Designing a nanobody against a Costars domain-containing protein

The site on this Costars domain-containing protein from Agaricomycetidae posed a problem of mixed chemistry. Greasy methionines and leucines lay among charged and polar groups, spread over helices and loops. A binder covering such a surface must bury its nonpolar parts while compensating the polar ones for the water they lose.

Every structure and binding outcome here came from prediction, and none from measurement.

Target sequence: MMISLEEQIQNLVDIIKEHGSPSDDGKLSITFGNLLSKTHSDALNMTLRKAKKKGNISFDGEILMQGRKVSGRNPEADDDVQIVLLNEEVK

Starting nanobody (VHH), 122 residues: EVQLVESGGGLVQAGGSLRLFCAASGFTLGGYEVAWLRQAPGKRREWVAMIYGGNIPDYADSVKDRFTISRDNAKNTVSLQMNSLKPEDTAIYFCAAVEGGSGSLRGGETHWGQGTQVTVSS

The predicted pose of the binder on its target:
Amino acid sequence: MMISLEEQIQNLVDIIKEHGSPSDDGKLSITFGNLLSKTHSDALNMTLRKAKKKGNISFDGEILMQGRKVSGRNPEADDDVQIVLLNEEVK
Amino acid sequence: EVQLVESGGGLVQAGGSLRLFCAASGFTLGGYEVAWLRQAPGKRREWVAMIYGGNIPDYADSVKDRFTISRDNAKNTVSLQMNSLKPEDTAIYFCAAVEGGSGSLRGGETHWGQGTQVTVSS
């Protein structure tokens, strides 16, 4: 059953609230790698982009990817990128 | 053998166009989300465009309305049409195929190409 993007953002916020850790400024954050371990969403990157544009979260970059070398260049892994909760109210 | 290969790069004058292709062999690209990324000398890797499941495109703000990503499952390719090119678009362009884009049991397996150079002269 498909849920709305707003519900997906709420689930994302809930995961950060439950599993996140305080950052230097006291805001809750979760690494991208830890977020992946807590979610089964097929639309995670779309949810992250929408949540960032709506002001619910902050992170460096636009699309986050786990990297694995298969055929050539060594890709950068985004597993350690911090996703910071800014506003838990989903509009 | 699993391979992902970019092509279509080259030298073009500002205002010009290029079409990049990302071709998969050894696996079916239609089961993957496919991204284009780029890296200019001395800069961090930058996401450019993504085509998600259901052939839904998405773009970085810097390329929105100039670039178009599309998927051709019959040819097992994804392409990036780049119009109105600017010197700032100069970079090595990479495609990456990410299964599901989620925290699947396989840890978000990703295939990367070798990259293709795009140079935009003023």

Residues are numbered sequentially along each chain, not by an antibody scheme, and belong to the binder unless identified as the target's. Each design was made from the best one so far, called the parent, and compared with it.

1. Under G54F, G100R and G108Y, the predicted interface became stronger, and this design became the parent. The starting nanobody had no reliable placement on the target. Now Y108 in CDR3 lay against target L36 and hydrogen-bonded to the backbone of target S41, using both its ring and its polar character. R100, also in CDR3, grazed target D42, while F54 in CDR2 found no steady partner. Y108 had the clearest contacts, but the gain belonged to the substitutions as a group.

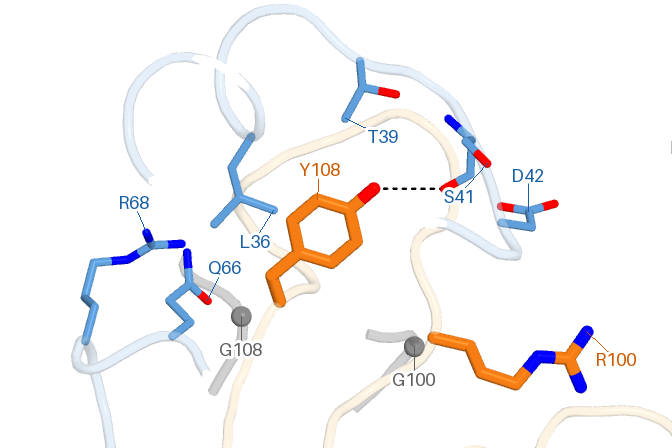
G108Y and G100R near target L36, S41, D42 and Q66, with old side chains in gray, new ones in orange and target residues in blue. Only one of the repeated predictions is pictured each time, with dashes for its possible hydrogen bonds; only those that persist from model to model count as bonds in the text.

2. The binder was modified through S102Y, and its predicted affinity held steady. S102 in CDR3 had made no lasting contact, whereas the tyrosine rested against target D42. An aromatic ring may gain little from covering a carboxylate that prefers water. The parent was kept.

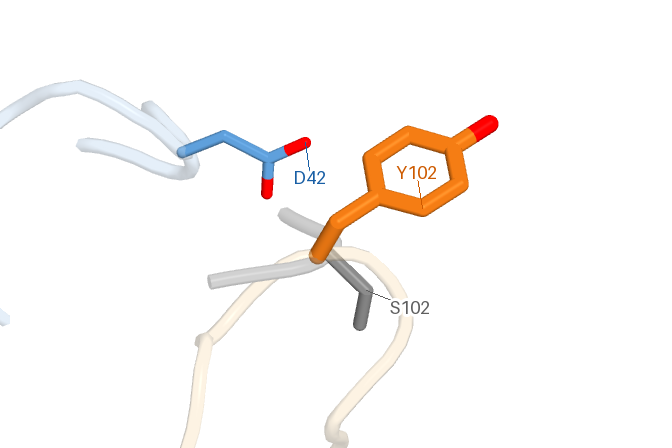
S102Y beside target D42.

3. The binder bearing H111L was predicted to perform like the parent. At this CDR3 position, histidine had brushed target S71, and leucine settled against target V70. Pairing aliphatic side chains is chemically reasonable, but it brought no evident benefit here, and the substitution was not retained.

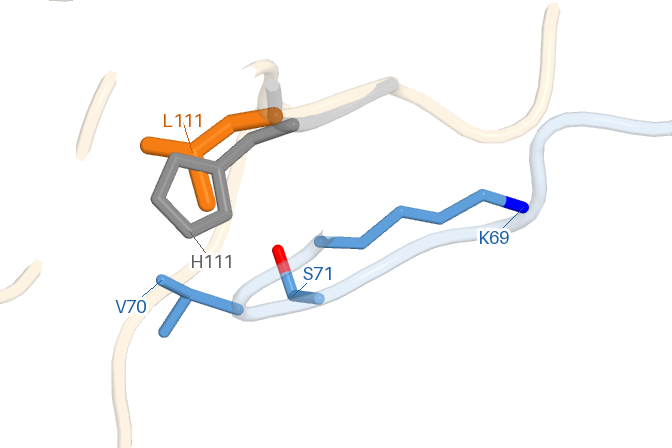
H111L with target K69, V70 and S71.

4. Carrying Y59H and H111Y, the binder matched the parent in computed binding. Position 59 in CDR2 kept its hydrogen bond to target R49, understandably, since that bond came from the binder's backbone. Y111 leaned on target V70 as leucine had, and D61 gained a salt bridge with target K53. The added contacts gave no net advantage, so the parent stayed.

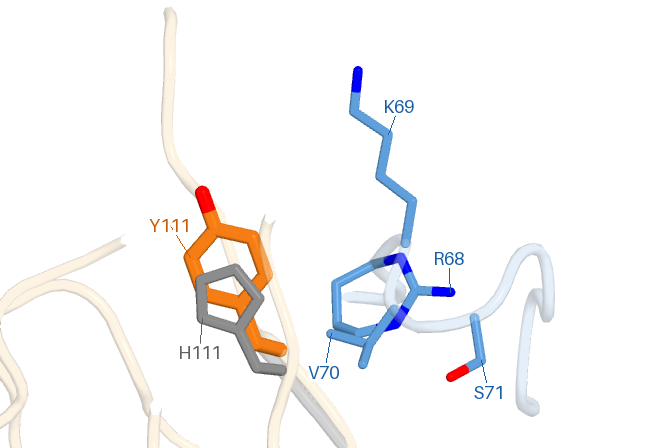
H111Y with target R68, K69, V70 and S71.

5. When E33Y and S102R were modeled, the complex was destabilized, and both were discarded. In the parent, E33 in CDR1 had hydrogen-bonded to N45 on a target helix, while S102 had no regular partner. The new design could not be placed reliably, leaving no contacts to inspect. Replacing a carboxylate with a bulky ring may have spoiled the fit at target N45, although the arginine could also have contributed.

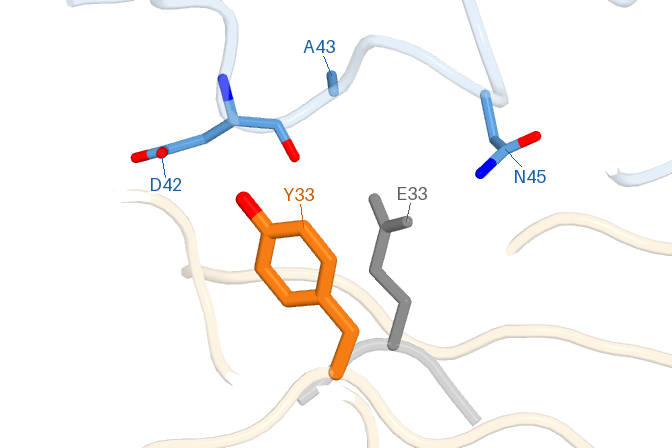
E33Y with target D42, A43 and N45.

6. For predicted binding, E33Y with Y52L was strongly detrimental. Besides replacing the glutamate that bonded to target N45, this design removed a CDR2 ring that had covered target N45 and M46. No dependable binding arrangement emerged, and the parent was kept. Leucine lacks tyrosine's broad, flat face, which may have compounded a loss at the same patch of helix.

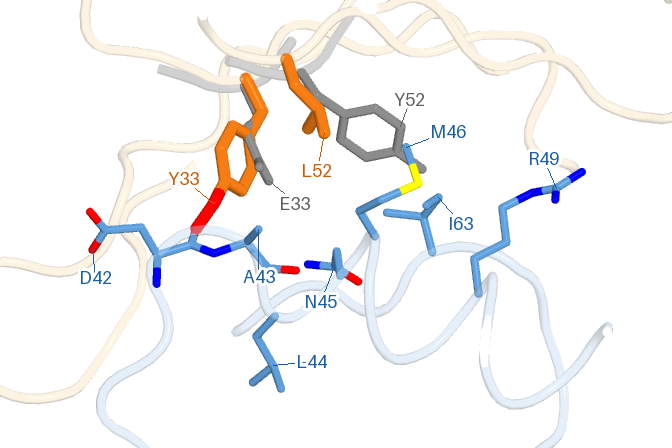
Y52L and E33Y near target D42, N45, M46 and R49.

7. Under I56M and Y108E, the computed interface became weaker. I56 in CDR2 had only skimmed target M46, whereas Y108 had engaged target L36 and the backbone of target S41. Afterward the binder's position was uncertain. A charged glutamate is a poor partner for leucine, making Y108E the likelier cause, though it was not tested alone. Neither substitution was carried forward.

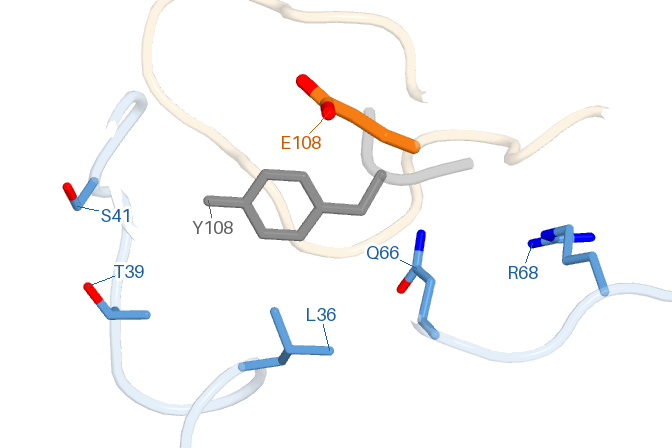
Y108E near target L36, T39, S41 and Q66.

8. The binder was altered through D58T, R100K and S102N, and its predicted affinity fell sharply. D58 in CDR2 had lain against target R49 and formed a salt bridge with it, which neutral threonine cannot do. R100 had touched the target only lightly, and S102 had no stable contact. The lost charge pair was thus a plausible explanation, but the design gave no trustworthy complex in which to check it. The parent remained.

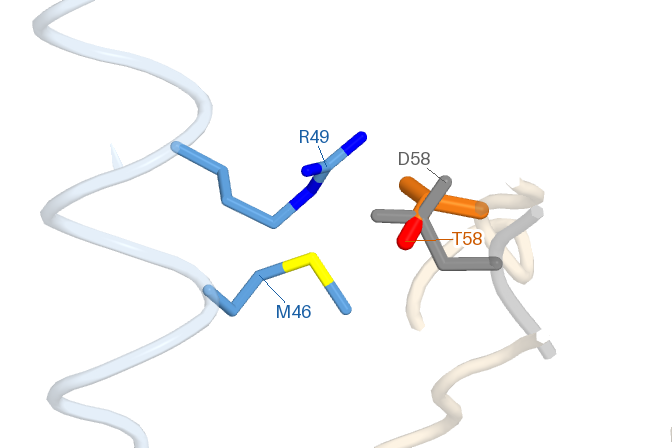
D58T with target M46 and R49.

9. The binder bearing Y52F, I56S and L105D performed like the parent in the predictions and was not adopted. In a shifted pose, F52 kept the tyrosine's contact with target M46 and reached target M2, D42 and A43, while E33 now pressed against target N45. S56 grazed target M46 as isoleucine had, and position 105 in CDR3 lost a faint contact with target S37. The ring at 52 therefore seemed able to serve without its hydroxyl.

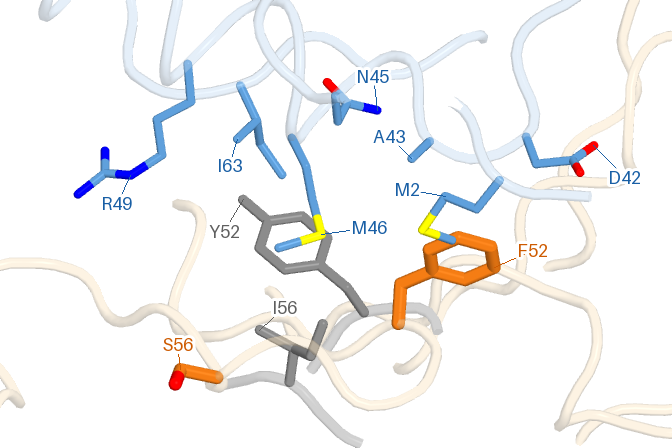
Y52F and I56S near target M2, D42, A43, N45 and M46.

10. Carrying T110E alone, the binder outperformed the parent in computed binding and replaced it. T110 in CDR3 had hydrogen-bonded to the backbone of target Q66. The longer glutamate bonded to the backbone of both target Q66 and G67, and lay along target M65 and Q66. A carboxylate suits the exposed backbone amides of a loop, which probably helped. The pose also shifted: Y108 met target Q66, and in the framework R45 bonded to the backbone of target M65 while W112 rested on target G67.

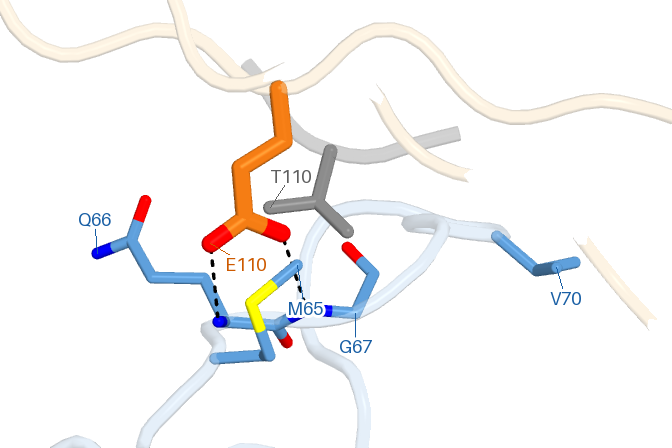
T110E with target M65, Q66, G67 and V70.

11. When R100G, G103Y and Y108G were modeled, the complex was destabilized, so the parent stood. R100 had run along target residues T39 to D42 and bonded to the backbone of target L36 and T39, and glycine kept none of this. G108 merely brushed target Q66 and R68, where tyrosine had covered target L36 and Q66. Position 103 in CDR3, formerly just touching target H40, now put its ring on target L36. The binder moved, and although R45 reached target P75, it lost its bond to target M65, and W112 left target G67 and R68. A ring at 103 apparently could not make up for the side chains removed.

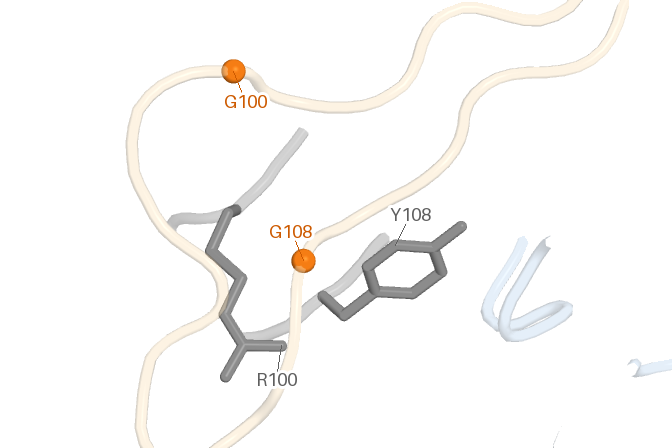
R100G and Y108G, with the old binder laid onto the new pose.

12. For predicted binding, Y59E with A96V was neutral, and neither was kept. Position 59 traded its backbone hydrogen bond to target R49 for a glancing contact. At the base of CDR3, valine met target M65 more fully than alanine had, but W112 lost its contact with that same methionine. The gains and losses may simply have canceled.

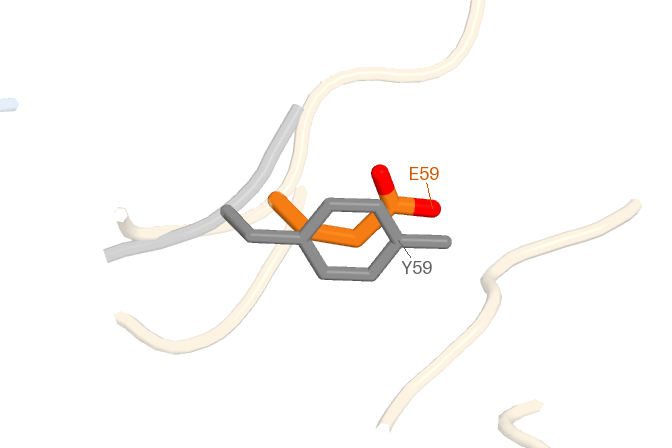
Y59E in close-up, with no target residue near enough to be drawn.

13. Under F54L, R100G and Y108F, the predicted interface became neither stronger nor weaker, and the parent was retained. L54 lost the phenylalanine's contact with target M2, and G100 replaced the arginine's contacts with a backbone hydrogen bond to target D42. F108 stayed on target L36 and exchanged target Q66 for target L44, while R45 switched its hydrogen bonding from target M65 to target E76. Since R100G was tolerated here, the decline in design 11 more plausibly reflected losing the ring at 108 or adding one at 103.

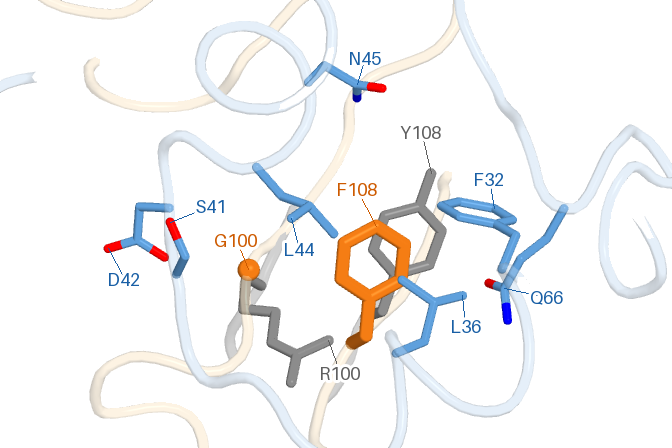
Y108F and R100G near target F32, L36, D42 and L44.

14. The binder was modified through V98M and S102P, and its predicted affinity rose, making this design the parent. Like valine before it, M98 in CDR3 sat against target M65. P102 lightly touched target H40, as serine had, and also target D42. Its neighbor G101 gained a backbone-to-backbone hydrogen bond with target H40. R45 formed a salt bridge with target E76, giving up one with target D78 and its bond to target M65. Flexible methionine may have fitted its nonpolar partner better, and proline may have steadied the loop, but their effects were not separated.

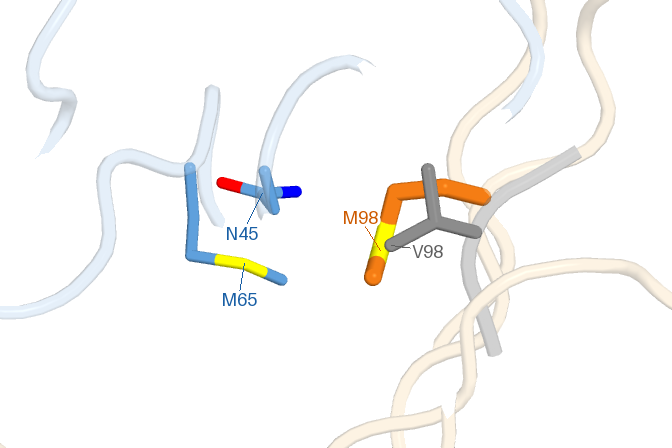
V98M with target N45 and M65.

15. The binder bearing E33D, F54N and R100T was predicted to underperform the parent by a wide margin and was dropped. E33 had nestled against target A43 and N45, hydrogen-bonding to that asparagine and to the backbone of target N45 and M46. Aspartate kept only the bond to the asparagine's side chain, suggesting that the same charge on a shorter arm was insufficient. N54 left target M2 and grazed target M46, and T100 rested on target D42 in place of the arginine's scattered light contacts. The pose shifted, bringing I56 onto target M46 but breaking the bonds from Q39 and R45 to target E76 and from G101 to target H40.

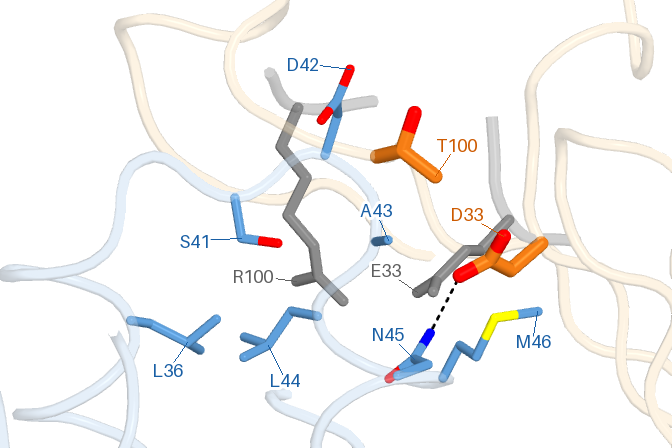
E33D and R100T near target D42, A43, N45 and M46.

16. Carrying E33M, P102T and E110N, the binder fell far below the parent in computed binding and was set aside. Methionine could not reproduce the hydrogen bonds of E33 and only brushed target D42. T102 lost the proline's light contacts. N110 still bonded to the backbone of target Q66, but gave up the bond to target G67 and the packing along that loop. As the binder shifted, Q39 lost target E76, M50 lost target N45 and G101 lost target H40. Removing both glutamates probably loosened separate parts of the interface, though the share of each substitution was unknown.

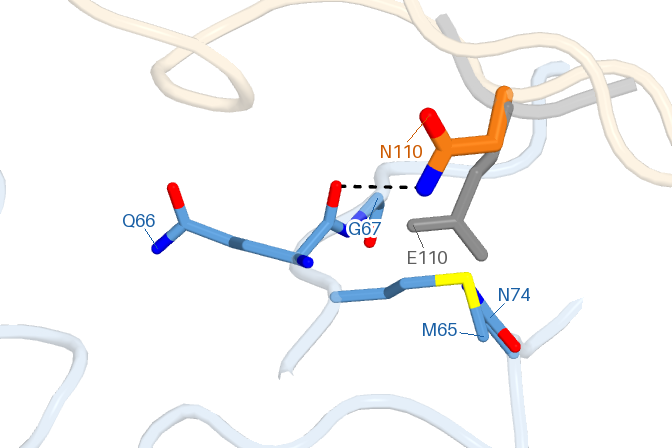
E110N with target M65, Q66, G67 and N74, the old binder laid onto the new pose.

The best design overall was design 14, which carried G54F, V98M, G100R, S102P, G108Y and T110E. It was predicted to bind far better than the starting nanobody, with moderate confidence in its modeled interface.

Final sequence: EVQLVESGGGLVQAGGSLRLFCAASGFTLGGYEVAWLRQAPGKRREWVAMIYGFNIPDYADSVKDRFTISRDNAKNTVSLQMNSLKPEDTAIYFCAAMERGPGSLRGYEEHWGQGTQVTVSS

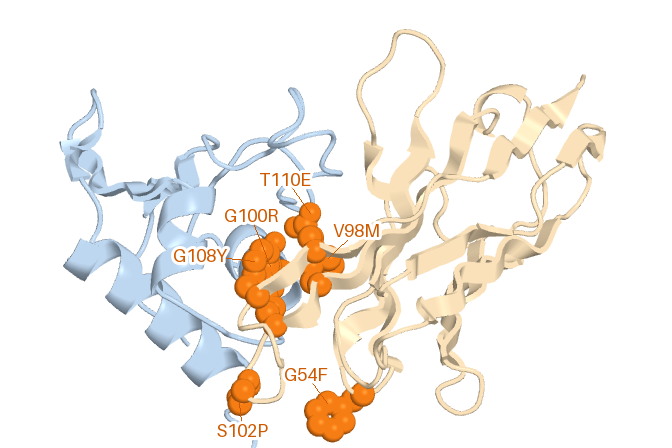
The whole final complex, with the target in pale blue, the binder in pale orange and side chains that differ from the start as orange spheres.

Against this target, the predictions favored glutamates long enough to reach its backbone: E33 at target N45 and M46, and E110 at target Q66 and G67. Only T110E showed its benefit in isolation, but every design that replaced E33 fared worse. They also favored an aromatic ring at 52 against target M46 and another at 108 against target L36, either tyrosine or phenylalanine, and an acidic D58 opposite target R49. Target M65 was met by nonpolar L37, M98 and W112, with M98 favored together with P102. The framework contributed further, through W47 on target R49, E62 and I63, F94 on target R68, and Q39 and R45 at target E76.

The changes to avoid, each inferred from combined substitutions, were shortening or neutralizing E33, neutralizing D58 or E110, and removing the ring at 52 or 108. F54 and R100 appeared replaceable in at least one setting, and extra packing from tyrosine at 102 or leucine or tyrosine at 111 brought no predicted gain.